# Refining a Minibinder Against a Sel1 Repeat Protein

The starting design was a 76-residue minibinder that laid three helices and a loop against its target, a Sel1 repeat family protein from *Dubosiella newyorkensis*.

Target: MAQEQLINDLKKEIEQLKNEGRVLEALPLMKQAANWGDLENQKELVDLYLSQEYLDKKEAYIYARLAALNLDLESMYILAQLSLDPSVKEVNREQAYYFMNKAALGGYPKAYDPLSMMYLMAQGTSRNLEQAKFWNEKAKKAGIDAETVLKHETMIQKMESKTRN

Starting design: MKKKTDRELVRESYSDWFTKMTDEELEDMLELYEYMAKNNGDGDDDPNSPTYFYLRNMTKHMVALLKEILEERKKK

In silico complex, binder last:
Amino acid sequence: MAQEQLINDLKKEIEQLKNEGRVLEALPLMKQAANWGDLENQKELVDLYLSQEYLDKKEAYIYARLAALNLDLESMYILAQLSLDPSVKEVNREQAYYFMNKAALGGYPKAYDPLSMMYLMAQGTSRNLEQAKFWNEKAKKAGIDAETVLKHETMIQKMESKTRN
Amino acid sequence: MKKKTDRELVRESYSDWFTKMTDEELEDMLELYEYMAKNNGDGDDDPNSPTYFYLRNMTKHMVALLKEILEERKKK
Repeated sequence: MAQEQLINDLKKEIEQLKNEGRVLEALPLMKQAANWGDLENQKELVDLYLSQEYLDKKEAYIYARLAALNLDLESMYILAQLSLDPSVKEVNREQAYYFMNKAALGGYPKAYDPLSMMYLMAQGTSRNLEQAKFWNEKAKKAGIDAETVLKHETMIQKMESKTRN
Repeated sequence: MKKKTDRELVRESYSDWFTKMTDEELEDMLELYEYMAKNNGDGDDDPNSPTYFYLRNMTKHMVALLKEILEERKKK
């Protein structure tokens, strides 16, 4: 109760500073709220640090991890992508798979096709053509980037014919 | 300390993974990544999405690496 009110007061000050264009002054307060577990500020910091103006992929990683541990599906997807970027830190394919899989199982449609490809290419998990097909079909039903998903279906079918031979 | 470029980091992190593939698999991957580089094929075609520009940059580095590996194989 009292801590929740303190977080709410902090968020009001953050909003006021942002409305006045004082983003750099708001940053320490946003980080404090995010470190106290505030999901809204965790996600806002991810968006800020991936924007062209304030790009800092290492900071984005920190707050994406906090938000993903707070069970935010979009942040799980972003953390999975950042886990595959060696400019952020050493590539961690197992972590990328873990969070992409959790995002997809939770119903985040942007994770379906990447998870399908992780199974096809054995990225962070063993190759599994049945799982690759399953998630490819879910991606097709979601309608996101339909032409690319169809190209991925063709790749899966090619790999199936090779493993049968 | 010398700071490695993104392209060098991608090469170091992904070369071993790609070099285990056959020439046909690499050519299929290159076609896919080239399509994605031109057409936002990774499922994030919203320019306001936080991953929009980020994923495109990675895709370009993958294309460069795949082309290097395939060119090296032609010199056998």

Helix 1 ran along the target loop containing P86 and V91 and reached toward M121. Helix 2 lay against the target's helical stretch from E147 to K162. The following binder loop approached target K110 and D145, and helix 3 sat by target K57 and Q81.

Each step made one or more swaps in the incumbent, the best design so far. All structures, and all judgments of whether binding rose, fell or held, were computed rather than measured.

## Aromatic residues of helices 1 and 2

Modeling suggested that, upon Y33F, the binder gained affinity for the target. On helix 2, the tyrosine had made no steady contact, and the phenylalanine only grazed target M121. Elsewhere, binder E25 gained a salt bridge to target R127, while binder D44 lost one to target K110. These mixed changes did not clearly explain the gain. Y33F was carried forward.

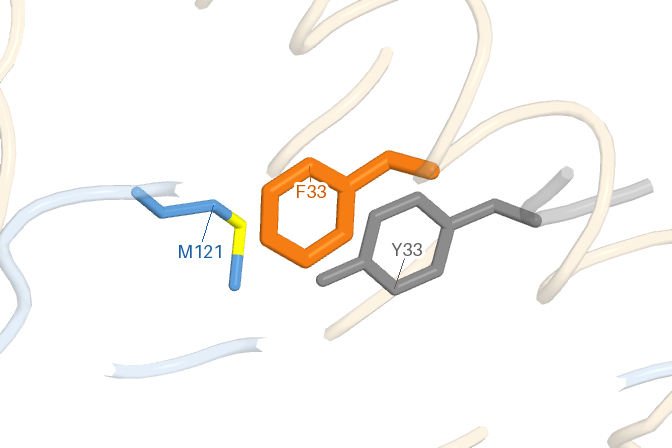
Y33F beside target M121, with the old side chain gray, the new one orange and the target's residues blue. Each close-up shows one of several predicted models, with close polar atoms joined by dashes; the text goes by what most predictions agree on, which may be fewer bonds.

Relative to the incumbent, W17F seemed to favor complex formation, and it too was kept. This helix 1 tryptophan had rested against target R93, M121 and Q123; phenylalanine held the latter two. The pose shifted, bringing binder V10 onto target P86 and binder M21 onto target M121. The smaller ring may have let the helix settle more comfortably.

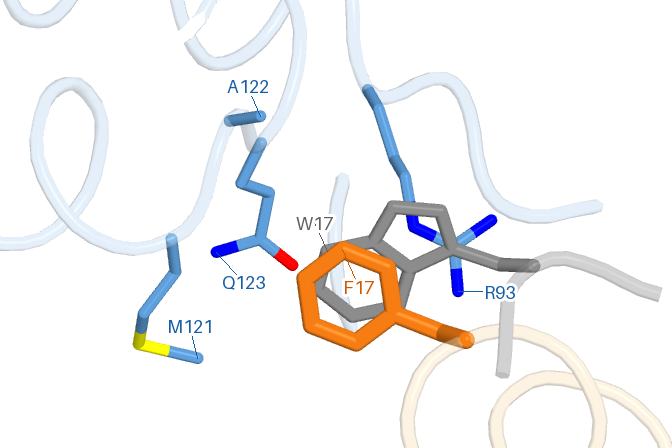
W17F with target R93, M121, A122 and Q123.

According to the prediction, the Y14M variant bound far worse than the incumbent and was discarded. Binder Y14, on helix 1, had formed a hydrogen bond to the backbone of target L84. Methionine offers neither a hydroxyl nor a rigid ring, which plausibly removed an anchor, although the variant could not be placed reliably enough to inspect.

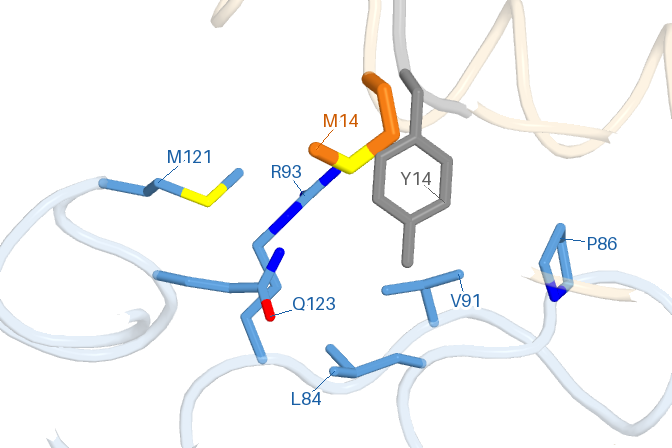
Y14M with target L84, P86, V91 and R93.

## Aliphatic contacts on helices 3 and 2

Upon L55D, the binder suffered a large loss of modeled affinity, so the incumbent stood. The helix 3 leucine had leaned on target Q81, whereas aspartate only brushed target K57. Binder T51 left target I78, and binder D6 and D44 lost salt bridges. A short, charged side chain was probably a poor substitute for leucine's nonpolar surface.

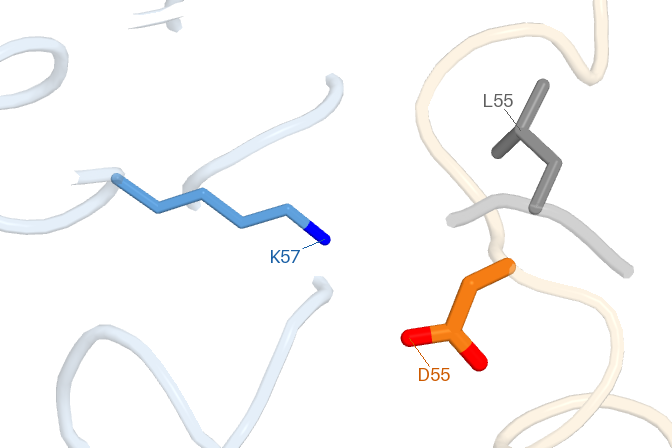
L55D near target K57, with the old binder superimposed on the new pose.

The next swap, M29V, seemed to leave predicted complex formation unaffected and was not adopted. Methionine had reached from helix 2 to target M121 and M155, while valine met only M121. The longer reach was apparently dispensable.

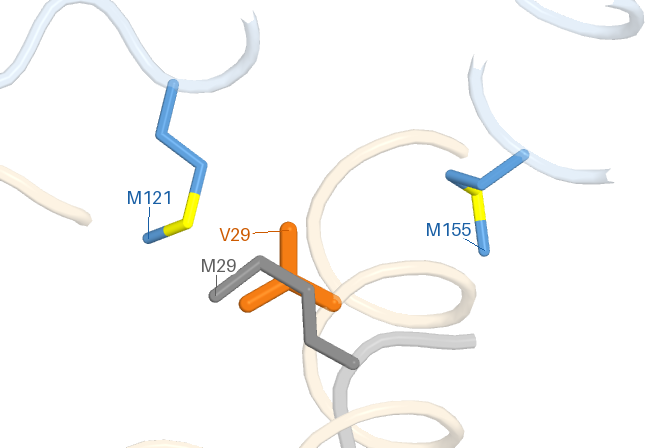
M29V with target M121 and M155.

## The binder loop and its flanks

The M36H+D42G+D45K+T51I variant was predicted to bind far better, and it became the incumbent. On helix 2, methionine's contact with target T148 gave way to a histidine hydrogen bond with target H152. In the loop, binder D42 had skimmed target Y77, Q81 and P114, and glycine made no lasting contact. Binder D45 had lacked a partner, but lysine reached target D145, putting a positive charge beside a negative one. On helix 3, threonine had met only target I78, whereas the larger, nonpolar isoleucine covered Y77, I78 and Q81. Any of these swaps could have helped, and none was tested alone.

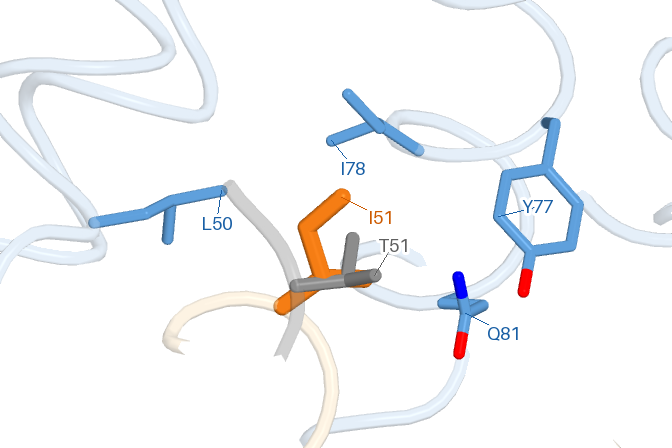
T51I with target L50, Y77, I78 and Q81.

Modeling suggested that, upon D44V, the binder retained its affinity. The loop gave up a salt bridge to target K110 for glancing contacts with target Y77 and Q81. That ion pair may have been worth little, as is common where water competes for the charges. The incumbent kept D44.

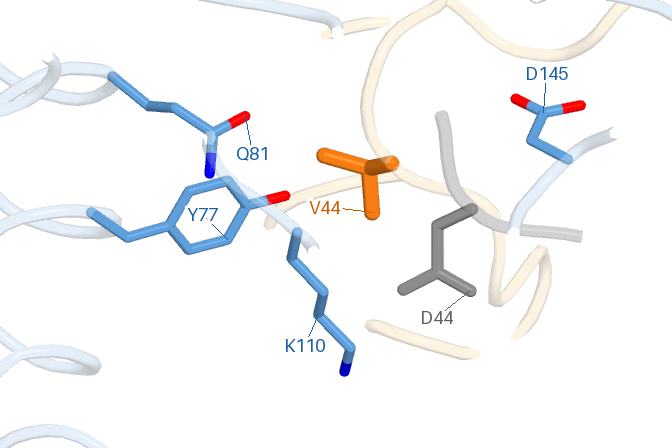
D44V with target Y77, Q81, K110 and D145.

## Contacts across the three helices

Relative to the incumbent, Y14K+D28N+D44L+L55Q was predicted to strongly disfavor complex formation and was rejected. Binder K14 lost the tyrosine's hold on target L84, V91 and R93, scarcely reaching M121 and Q123. Binder N28 stayed against target M155 and K158 but lacked the salt bridges to K158 and K162. Binder L44 traded the bridge to target K110 for packing against K110 and I144, and binder Q55 kept only a faint touch on target Q81. The pose shifted, and binder S13 lost its hydrogen bond to target R93. Earlier steps made positions 14 and 55 the likeliest causes, though this step could not separate them.

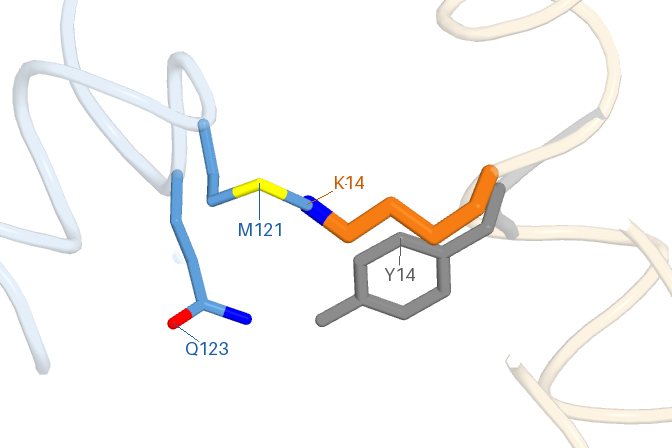
Y14K near target M121 and Q123, with the old binder superimposed on the new pose.

According to the prediction, L9F+E25Q+E31W+L55V bound far worse than the incumbent, which stayed. Binder L9 had covered target P86 and S87, and binder L55 had met target Q81. Binder E25 had paired with target R127, and binder E31 with target K151 and K158. Removing both charges while reshaping two nonpolar contacts may have been too disruptive, but no trustworthy pose emerged and no single swap could be blamed.

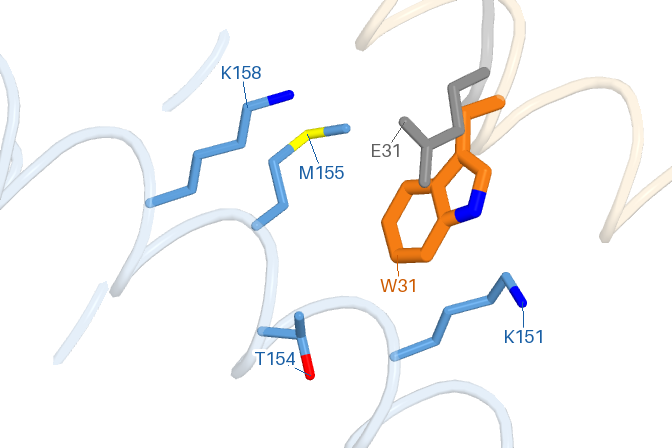
E31W with target K151, T154, M155 and K158.

## The packing faces of the helices

Upon Y54V, the binder gained predicted affinity, and the swap was kept. The helix 3 tyrosine had spanned target K57, Q81, L82 and D85, while valine touched only K57. Binder I51 meanwhile moved from target I78 to L82. The smaller residue may have let its neighbor seat better, but the contacts alone did not account for the gain.

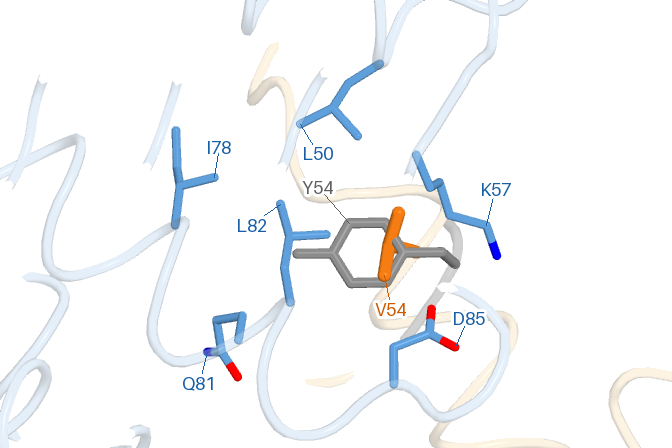
Y54V with target K57, I78, Q81, L82 and D85.

Against this new incumbent, L32I seemed to leave modeled complex formation unchanged and was set aside. Both isomers reached from helix 2 to target M117, with isoleucine exchanging target M155 for K151. Either nonpolar shape apparently served.

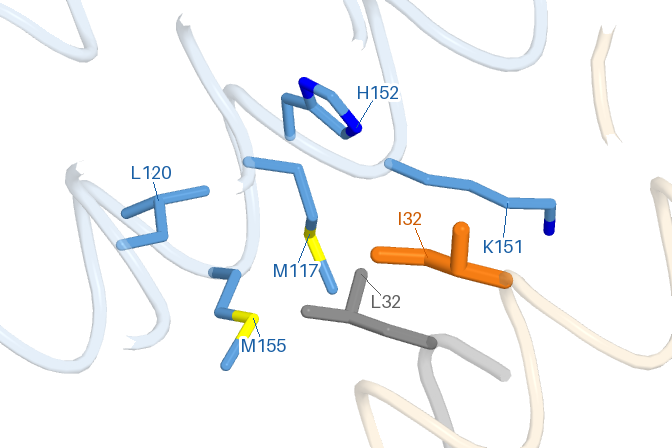
L32I with target M117, K151 and M155.

The V10T variant was predicted to bind no differently from the incumbent, so valine stayed. The similarly shaped but polar threonine loosened this helix 1 contact with target P86. Binder Y14 gained contact with that proline, perhaps compensating.

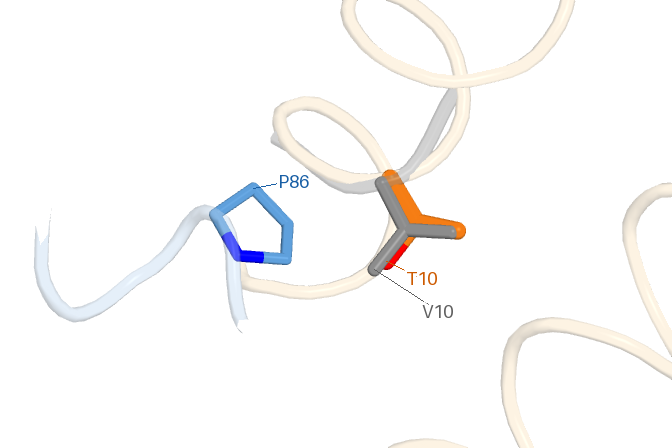
V10T beside target P86.

Modeling suggested that, upon the reversion F33Y, the binder retained its affinity. Both rings lay against target M117 and M121, and the incumbent kept F33. Phenylalanine's early advantage therefore seemed to depend on the surrounding design, since the hydroxyl was now tolerated.

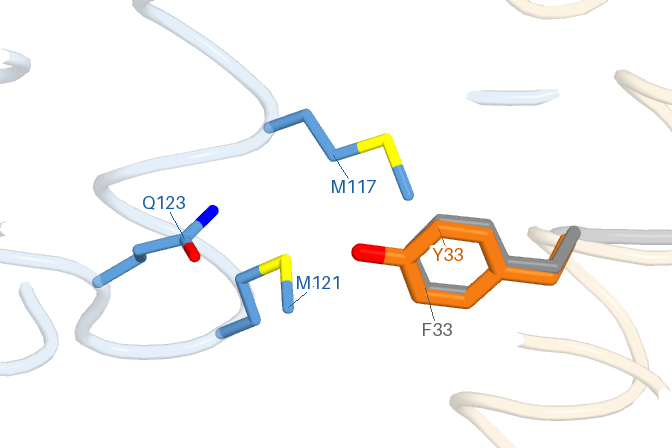
F33Y with target M117, M121 and Q123.

## Polar positions on helices 2 and 1

Relative to the incumbent, D28V appeared to leave computed complex formation unaffected and was not retained. Aspartate had touched target M155 and formed salt bridges with K158 and K162. Valine instead nestled against all three and target M159. Lysines have long hydrocarbon stems, so nonpolar packing may have offset the lost charge pairing.

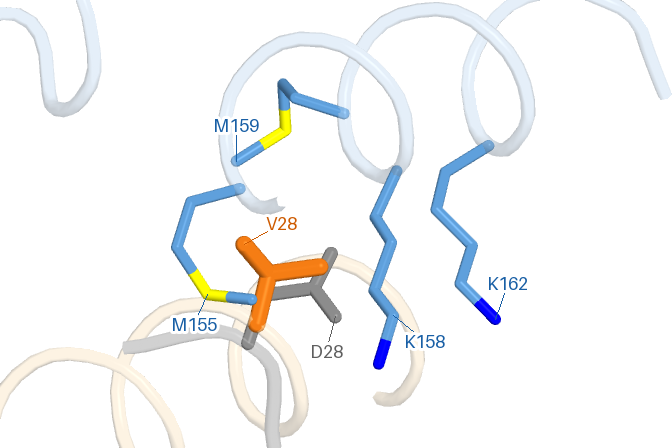
D28V with target M155, K158, M159 and K162.

According to the prediction, the S13I variant bound worse than the incumbent and was dropped. Isoleucine preserved serine's contacts with target P86 and V91 and its backbone hydrogen bond to R93. However, binder Y14 lost its packing against target V91 and R93, and binder F17 also left R93. The added bulk probably displaced these helix 1 neighbors.

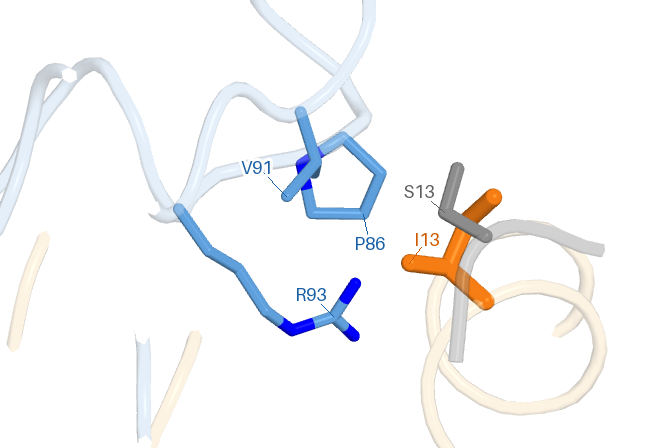
S13I with target P86, V91 and R93.

## The whole interface

The best design carried W17F+Y33F+M36H+D42G+D45K+T51I+Y54V. It was predicted to bind far better than the starting design, with a confidently modeled interface.

Final design: MKKKTDRELVRESYSDFFTKMTDEELEDMLELFEYHAKNNGGGDKDPNSPIYFVLRNMTKHMVALLKEILEERKKK

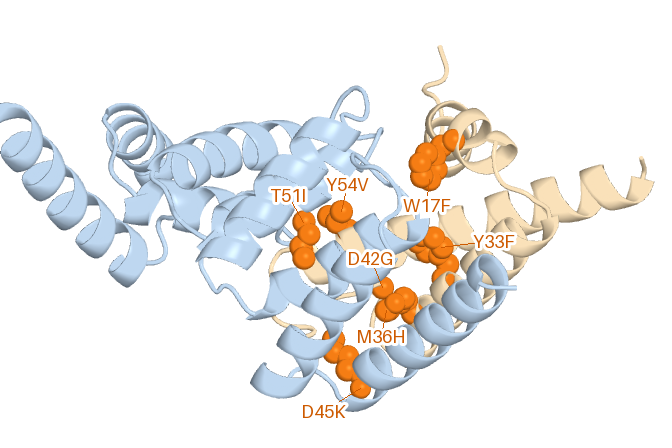
The final complex, with the target pale blue, the binder pale orange and side chains that differ from the start as orange spheres.

On helix 1, the predictions favored tyrosine at position 14, bonded to the backbone of target L84, with a small serine at 13 and phenylalanine over tryptophan at 17, against target M121 and Q123. On helix 3, they favored leucine at 55 against target Q81 and a compact valine at 54. They also favored, as a group, histidine at 36 by target H152, glycine at 42, lysine at 45 by target D145 and isoleucine at 51 by target Y77 and Q81.

Helix 2 offered nonpolar side chains to target M117 and M121, and acidic ones to target R127, K151, K158 and K162. Conservative swaps were tolerated at binder positions 10, 29, 32 and 33, and either D28 or D44 could become valine at no evident predicted cost. The changes to avoid were replacing binder Y14 with a flexible side chain, putting aspartate at 55 and adding bulk at 13. Every variant that gave up binder Y14 or L55, alone or in combination, was predicted to bind far worse.